# Nanobody design against a plasmid stabilization protein

The surface covered by the binder comprised a helix rich in lysine and glutamine, neighbouring strands bearing isoleucine and leucine side chains, and the loops around them. It belonged to a plasmid stabilization protein from Pseudomonadota, and the binder was a nanobody of 118 residues.

Target sequence: MPSYRIEIAKQAQKQLRRLPVRVQENIAEKIAILGINPVNPGLDIKRLVNNPLGEFRLRVGNYRVIFNRDDTIRIIQIILIGHRKLIYK

Starting nanobody sequence: EVQLLESGGGEVQPGGSLRLSCAASGFTFSDYGMHWYRQAPGKQREWVSTIFDNGGTRYAESVKGRFTISRDNAKNTLYLQMSSLRAEDTAVYYCARFGNYNGGPDVWGQGTLVTVKP

Co-folded model of the target and the binder:
């Protein structure tokens, strides 16, 4: 599967910078894997239905990465990064 | 201060169309995602549509194919083009800003009433 370009929304960049450095590194590693192969079985991804935040959720420990994926132009946009207890439901 | 002001509501016949607007001020509009929500009488406020800072969109299943969310960053304005309107679309429609910390609405407009006459 061809790789995807990762775009990180301005709001997600702000959220990421506020996290502990170790968490930032873990999330960045998983996002890199997501860009190489968004169906990698090592990634914990769930499709979100009727959810205002985005199409997909990637789990990284206690954190959630909300993202959209456009397969036509091969872009993954990271929309929101936050702790599972703080993410809007 | 951050402010959102909706307009464009009114009465319409079933099958009709309306375009709602939401004028934003007090923040860098292009940096934020934006939502539309609605609240029918006696019901909880429900999500309608979201547009992200890159222009990508999402829709609730009940409005998909009938409503189009859009934005004009030069005018600091969010839009909702509603078509094929139905009685169940009757509600007060609110725009809201996509919150920095959890993605949920952190600022709300006052709402604009849309009435679809039976």
């Amino acid at each position: 599967m061809p790789s995807y370009r990762i775009e990180i929304a301005k709001q997600a960049q702000k959220q990421l910078r506020r996290l502990p450095v170790r968490v930032q590194e873990n999330i960045a590693e998983k996002i890199a894997i997501l860009g190489i192969n968004p169906v990698n079985p090592g990634l914990d991804i769930k499709r979100l239905v009727n959810n205002p935040l985005g199409e997909f959720r990637l789990r990284v420990g206690n954190y959630r990465v909300i993202f959209n994926r456009d397969d036509t132009i091969r872009i993954i946009q990271i929309i929101l990064i936050g702790h599972r207890k703080l993410i809007y439901k | 201060e951050v402010q959102l002001l909706e307009s464009g509501g009114g009465e319409v016949q079933p099958g009709g169309s309306l375009r709602l607007s939401c004028a934003a001020s007090g923040f860098t509009f292009s940096d934020y995602g934006m939502h539309w929500y609605r609240q029918a009488p006696g019901k909880q406020r429900e999500w309608v549509s979201t547009i992200f800072d890159n222009g990508g969109t999402r829709y609730a299943e009940s409005v998909k194919g009938r409503f189009t969310i859009s934005r004009d960053n030069a005018k600091n304005t969010l839009y909702l083009q509603m078509s094929s309107l139905r009685a169940e679309d009757t509600a007060v429609y609110y725009c809201a800003r996509f919150g920095n910390y959890n993605g949920g609405p952190d600022v709300w407009g006052q709402g604009t009433l849309v009435t679809v006459k039976p």

All structures and outcomes here were computed, so they are forecasts of binding rather than measurements. Residues are numbered sequentially along each chain, without an antibody numbering scheme.

At the start, the nanobody's first binding loop, CDR1, lay against target Lys10 and Gln11. CDR2 reached from there to the target loop around Pro52, while CDR3 touched the helix, a strand and the target's tail at Tyr88. Each variant was made from the running best, initially the starting design, and every replacement was in the binder.

1. Phe98Ile, in CDR3, improved predicted affinity over the running best. Phenylalanine had rested against target Leu53 and Ile79. Isoleucine kept Leu53 and the backbone hydrogen bond to target Gln11, and traded Ile79 for packing against Gln11. Elsewhere, binder Asp31 gained a salt bridge to target Lys14. The smaller hydrophobic side chain may have let the loops settle better against the helix. Ile98 was carried forward.

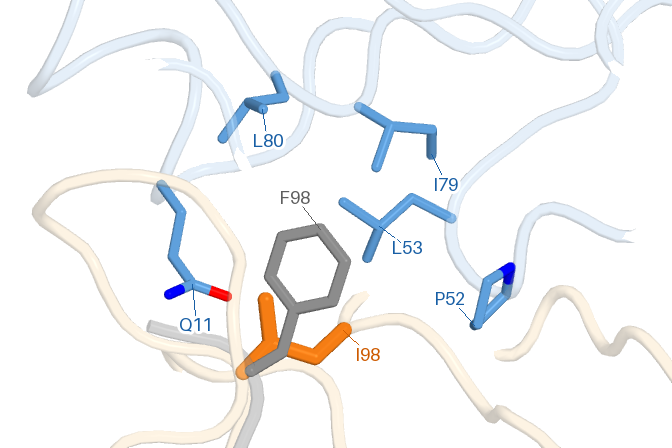
Phe98Ile, with the old side chain in gray, the new one in orange, and target Gln11, Pro52, Leu53, Ile79 and Leu80 in blue. Here and below, any dashes link polar atoms that lie close in one sampled model; the description keeps to bonds found in a majority of the models.

2. With Asn102Asp included in CDR3, this variant was predicted to underperform the running best by a wide margin. Asparagine had packed against target Ile87 and paired its backbone with that of target Tyr88. Aspartate touched target Leu86 instead, and binder Pro105 also came away from Tyr88. The loop apparently loosened its hold on the tail with little in return.

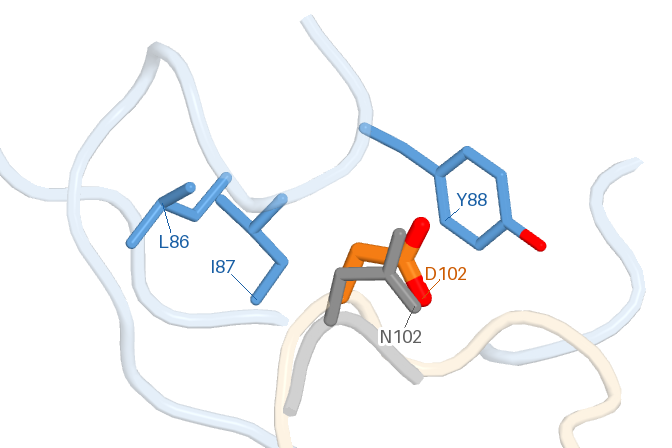
Asn102Asp beside target Leu86, Ile87 and Tyr88.

3. Predicted binding after Asp53Ser, in CDR2, was far worse than that of the running best. Aspartate had fitted against target Ala9 and Lys10 and hydrogen-bonded to the Lys10 backbone, whereas serine only grazed the site. The first turn of a helix exposes backbone NH groups and carries a partial positive charge, which plausibly suited a short, negatively charged side chain.

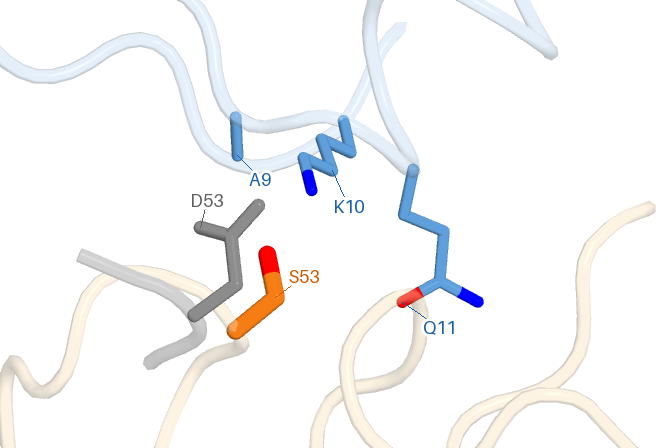
Asp53Ser with target Ala9, Lys10 and Gln11.

4. Within CDR3, the Pro105Val replacement sharply decreased computed affinity. Proline had lain against target Tyr88, but valine found no lasting partner, and binder Asn102 shifted its packing from target Ile87 to Leu86. Proline both sits well on aromatic rings and restricts the backbone, so the cost may have involved loop shape as well as direct contact.

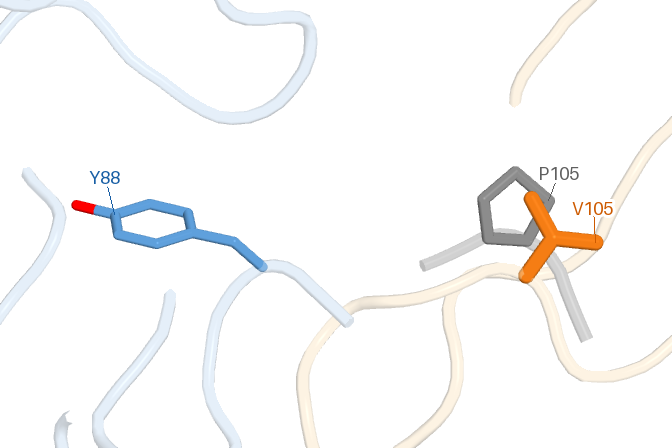
Pro105Val and target Tyr88.

5. Arg58Asn, in CDR2, left predicted affinity greatly diminished versus the running best. Both side chains hydrogen-bonded to the backbone of target Asn51, but only arginine also touched target Gly54 and bonded to target Asn68. Asparagine was probably too short to span these sites. New contacts from framework Trp47 and Glu61 to the target loop did not compensate.

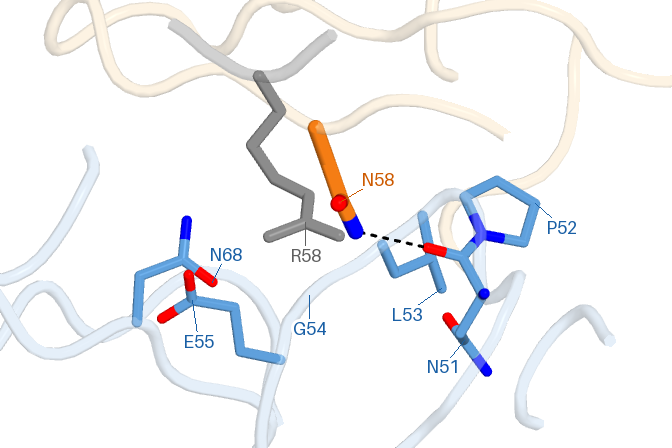
Arg58Asn with target residues Asn51 to Glu55 and Asn68.

6. With Ser30Gln in CDR1 and Gly103Val in CDR3, the binder was expected to underperform the running best. Position 30 only brushed target Lys10, before and after. Valine went beyond glycine's faint contacts, packing against target Leu80 and Ile87 and pairing its backbone with target Leu86. However, binder Tyr32 and Asp53 lost their packing at the start of the helix. Those losses may have outweighed the gain, although neither replacement was tested alone.

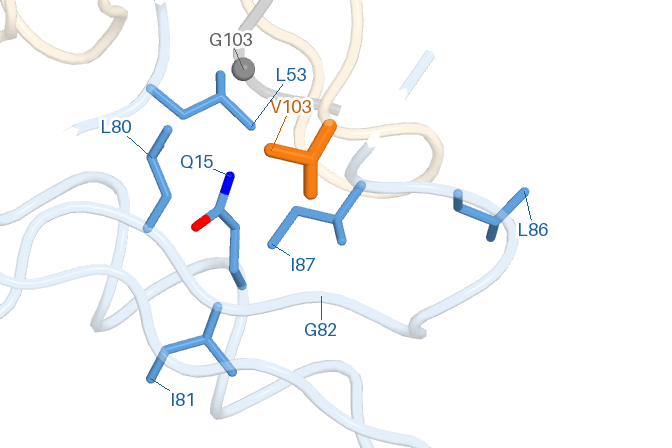
Gly103Val among target residues including Leu53, Leu80, Leu86 and Ile87.

7. Modelled binding after Asp31Tyr and Tyr32Leu, both in CDR1, was far worse than that of the running best. Asp31 had formed salt bridges with target Lys10 and Lys14, while tyrosine merely leaned on Lys10. Leu32 preserved packing against target Gln11, but the backbone hydrogen bond from binder Gly33 to that residue disappeared. Lost charge pairing was a likely contributor, though the second replacement could also have mattered.

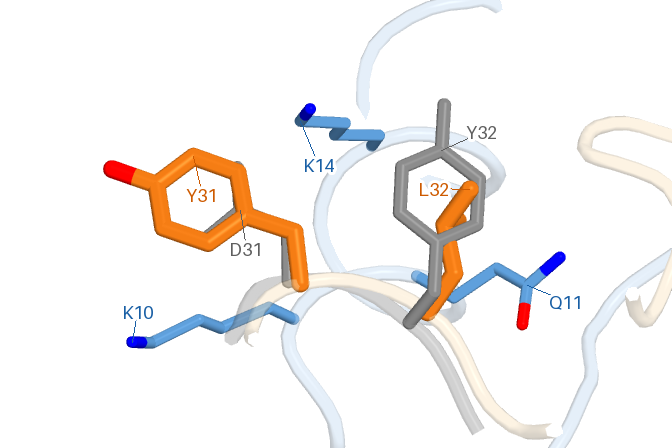
Asp31Tyr and Tyr32Leu beside target Lys10, Gln11 and Lys14.

8. Within CDR1, Asp31Leu alone decreased predicted affinity. Leucine lay against target Lys10 but could not reproduce aspartate's salt bridges to Lys10 and Lys14, and binder Tyr32 lost its packing against target Gln11. Together with the preceding variant, this suggested that the lysine-bearing face of the helix preferred an acidic partner to a hydrophobic one.

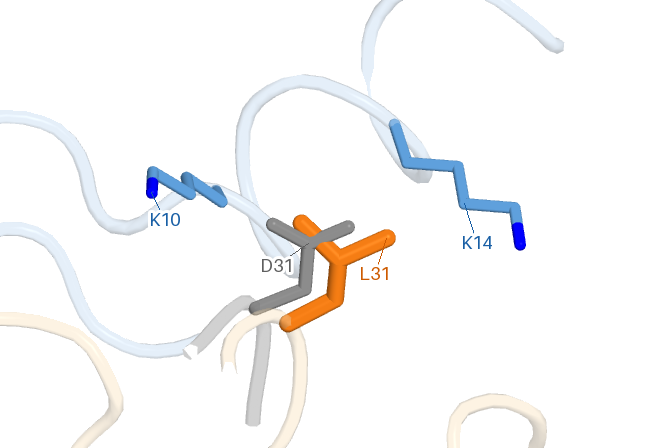
Asp31Leu with target Lys10 and Lys14.

9. Asp53Glu greatly diminished computed affinity relative to the running best. Glutamate retained the charge and hydrogen-bonded to the backbone of target Lys10 and Gln11, but lacked aspartate's packing against Ala9 and Lys10. Binder Gly33 also lost its bond to target Gln11. Negative charge alone was evidently insufficient, and the extra methylene group may have upset the spacing between binder and helix.

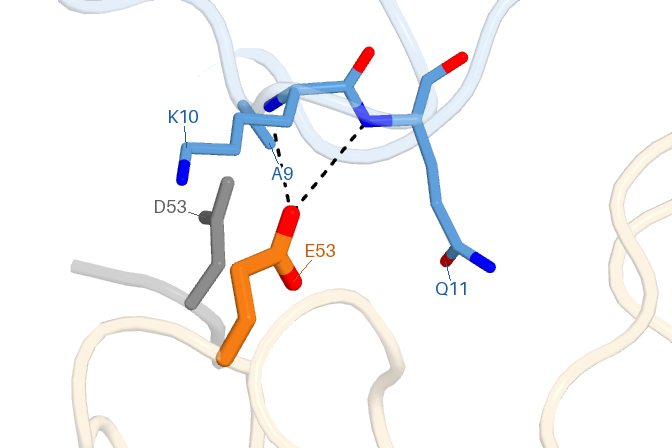
Asp53Glu beside target Ala9, Lys10 and Gln11.

10. With Asp53Val included, the binder was predicted to fall far behind the running best. No reliable arrangement of the complex emerged, so valine's contacts could not be described. Its branched, nonpolar side chain cannot accept the hydrogen bond that aspartate took from the target Lys10 backbone, which offered a possible explanation.

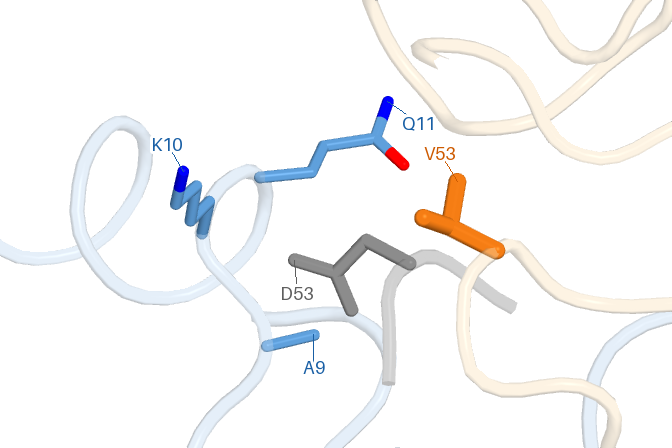
Asp53Val with target Ala9, Lys10 and Gln11.

11. Predicted binding after Tyr32Thr and His35Val, both in CDR1, was much worse than that of the running best. Tyrosine had packed against target Gln11, and histidine had lightly touched target Pro52 and Leu53. Neither smaller residue kept a stable contact, and binder Asp53 lost its packing against target Ala9 and Lys10. The pair may have left the interface underfilled, but their separate effects remained unknown.

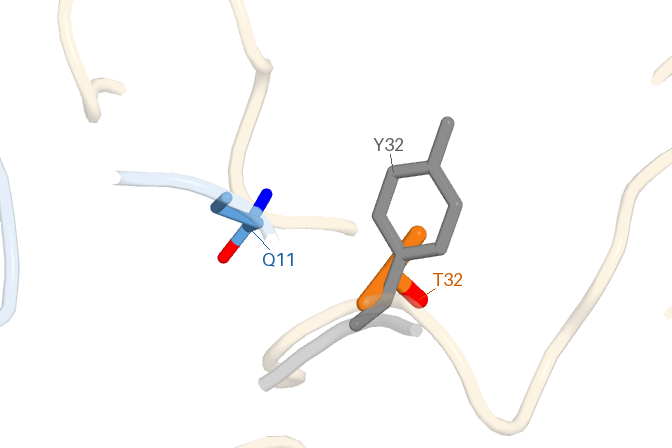
Tyr32Thr and target Gln11.

12. Within CDR3, the Asn100Asp replacement increased predicted affinity. Aspartate preserved asparagine's hydrogen bond to target Gln11 and its backbone bond to target Gln15, and added a salt bridge to target Lys14. That lysine gave up binder Asp31 and gained a hydrogen bond with binder Tyr32. Adding negative charge with almost no change of shape probably suited the basic helix in this arrangement. Asp100 joined Ile98 in the running best.

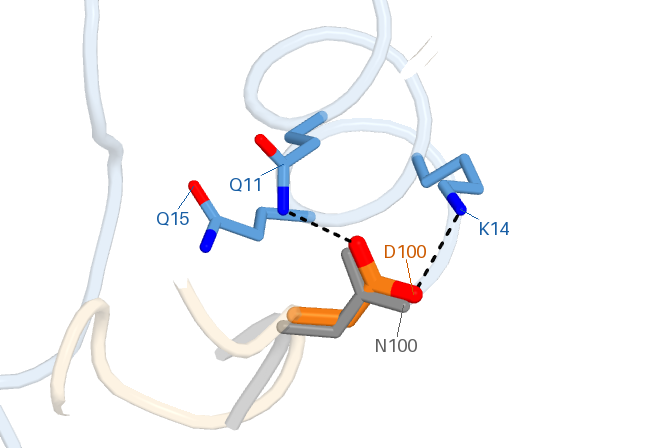
Asn100Asp beside target Gln11, Lys14 and Gln15.

13. Thr50Asp, in CDR2, left modelled affinity far below that of the running best. The threonine hydroxyl had hydrogen-bonded to the backbone of target Pro52, which aspartate scarcely touched. Binder Phe52 also lost its packing against target Leu53. A proline backbone offers a carbonyl acceptor but no NH donor, so exchanging a hydroxyl for a carboxylate probably removed the donor this site required.

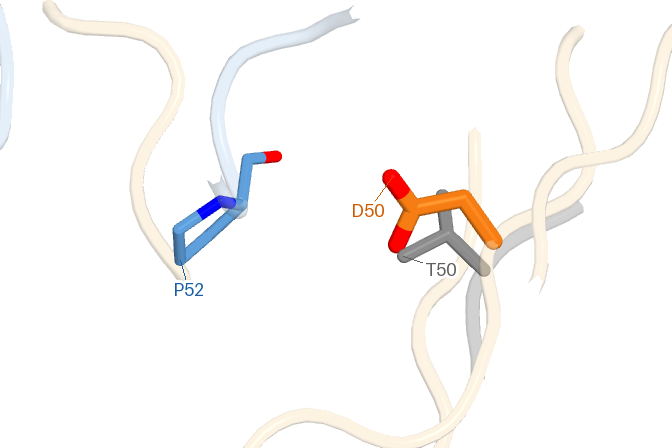
Thr50Asp and target Pro52.

14. With Asp100Ser and Gly103Thr together in CDR3, the binder was expected to underperform the running best severely. Position 100 lost its bonds to target Gln11, Lys14 and Gln15, and serine instead skimmed target Leu53 and Leu80. Threonine, like glycine, made only marginal contacts, now with target Leu86 and Ile87. The loop appeared to have shifted without finding a firm alternative seat, an effect that could not be assigned to either replacement.

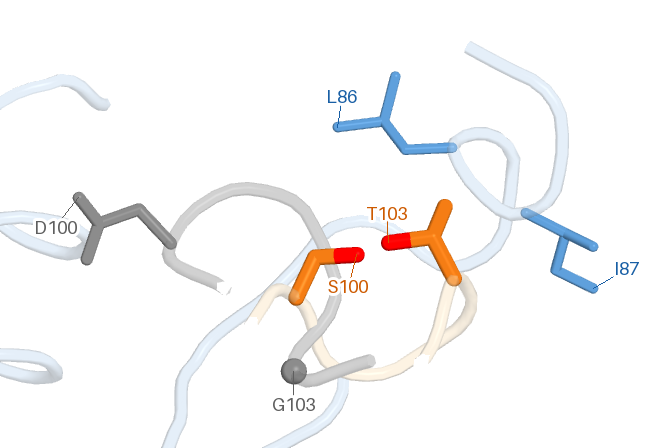
Asp100Ser and Gly103Thr with target Leu86 and Ile87, the old binder laid onto the new pose.

15. Computed binding after Asp53Ser in CDR2 and Asn102Ser in CDR3 was far worse than that of the running best. Ser53 hydrogen-bonded to the backbone of target Lys10 and Gln11 but lacked aspartate's packing against Ala9. Ser102 engaged target Lys89 in place of asparagine's contacts along Leu86, Ile87 and Tyr88. Binder Asp31 also lost its salt bridge to target Lys10. Since Asp53Ser had already been costly alone, this variant revealed little about Ser102.

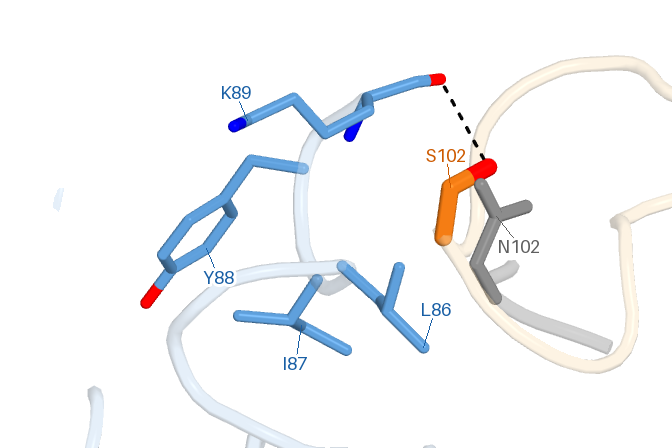
Asn102Ser with target Leu86, Ile87, Tyr88 and Lys89.

16. Within CDR3, the paired Asn102Asp and Gly103Leu replacements increased predicted affinity. Position 102 left target Leu86, Ile87 and Tyr88 for a backbone hydrogen bond to target Arg64 and packing against target Lys85. Where glycine had made only glancing contacts, leucine nestled among target Leu53, Ile66, Leu80, Ile81 and Gly82. Covering this hydrophobic patch plausibly repaid the release of the tail. Asn102Asp alone had fared badly in an earlier background, but leucine was never tested alone, so the gain belonged to the pair. Both were carried forward.

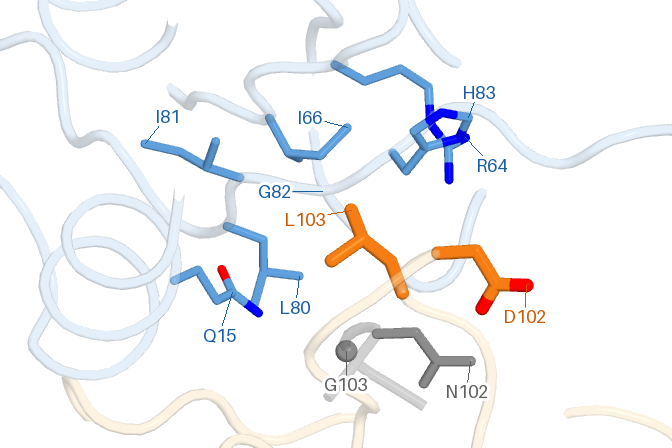
Asn102Asp and Gly103Leu among target residues including Arg64, Ile66, Leu80, Ile81 and Gly82.

17. Asp100Gly retained about the same predicted affinity as the running best. By this stage, aspartate hydrogen-bonded to target Gln11 and Gln15 and formed a salt bridge with target Arg18, whereas glycine hardly reached Arg18. Binder Ile98 gained packing against target Leu53, and binder Tyr101 bonded to target Tyr63. These gains may have compensated, but the contacts did not fully explain the tolerance. The running best kept Asp100.

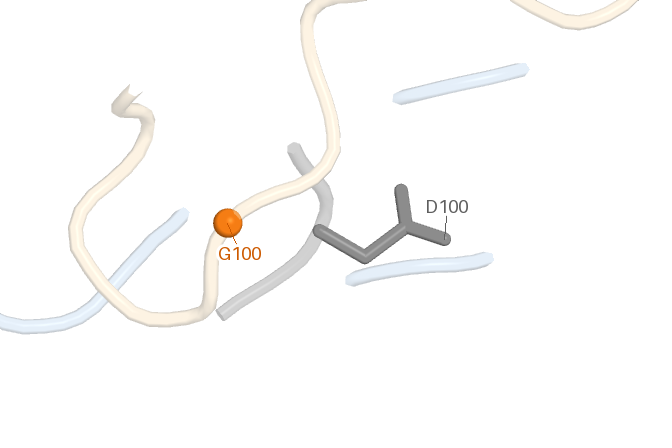
Asp100Gly, with the old binder laid onto the new pose and no target residue near enough to be drawn.

18. With Asp53Glu included, now alongside the altered CDR3, the binder was predicted to trail the running best by a large margin. Glutamate reproduced aspartate's packing against target Ala9 and Lys10 and its bond to the Lys10 backbone, so local contacts did not explain the result. Further away, binder Tyr32 lost its packing against target Gln11, and binder Asp100 lost its hydrogen bonds to target Gln11 and Gln15. Accommodating the longer side chain may again have disturbed the fit along the helix.

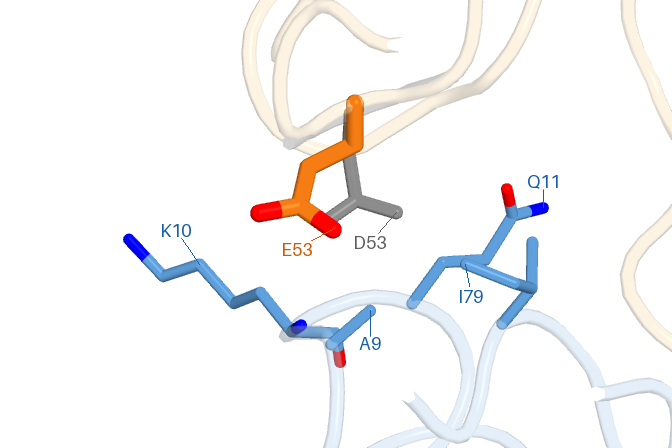
Asp53Glu with target Ala9, Lys10, Gln11 and Ile79.

19. Predicted binding after Asp53Trp was far worse than that of the running best. The binder could not be placed on the target with confidence, leaving the new contacts uncertain. A bulky indole probably could not mimic aspartate's close fit against target Ala9 and the Lys10 backbone.

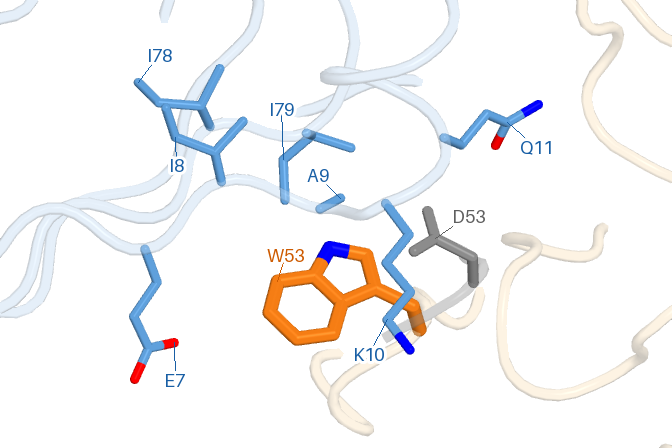
Asp53Trp with target residues Glu7 to Gln11, Ile78 and Ile79.

The best design overall was variant 16, which carried Phe98Ile, Asn100Asp, Asn102Asp and Gly103Leu. Its predicted binding was far better than that of the starting nanobody, and its interface was modelled with confidence.

Final nanobody sequence: EVQLLESGGGEVQPGGSLRLSCAASGFTFSDYGMHWYRQAPGKQREWVSTIFDNGGTRYAESVKGRFTISRDNAKNTLYLQMSSLRAEDTAVYYCARIGDYDLGPDVWGQGTLVTVKP

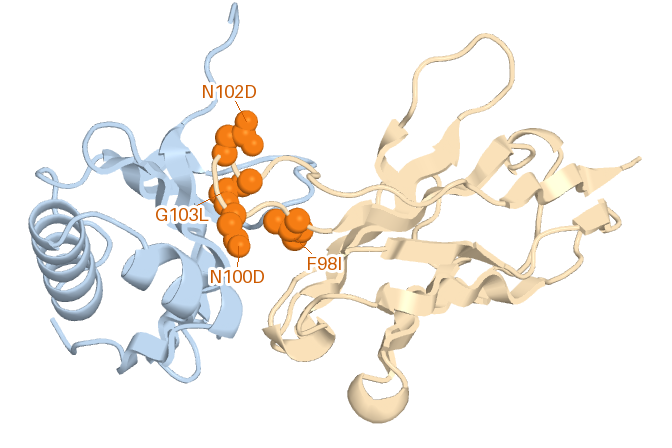
The whole final complex, with the target in pale blue, the binder in pale orange and the side chains that differ from the start as orange spheres.

Taken together, the predictions favored a binder that met the target's basic helix with short acidic side chains. The clearest preference was for binder Asp53 at the start of that helix, where serine, glutamate, valine and tryptophan were all much poorer. In CDR1, Asp31 was preferable to leucine, and Tyr32 packed against target Gln11, although it was only ever replaced as part of a pair. Binder Asp100 improved on asparagine, yet glycine served about equally well once CDR3 had changed.

Along the target loop from Asn51 to Gly54, the predictions favored hydrogen-bond donors for the backbone: the small hydroxyl of binder Thr50 and the long side chain of binder Arg58. Binder Trp47 and Phe52 supplied aromatic packing nearby but were never varied. Over the target's strands, the preference was for aliphatic side chains in CDR3, namely Ile98 and, in combination with Asp102, Leu103. Variants with valine or threonine at binder position 103 fared worse, though each carried another replacement.

The changes to avoid, on these predictions, were replacing binder Asp53, putting a carboxylate at position 50, shortening Arg58, shrinking Tyr32 and His35 together, exchanging Pro105 for valine, and loosening CDR3 from the target's tail without giving it hydrophobic packing elsewhere.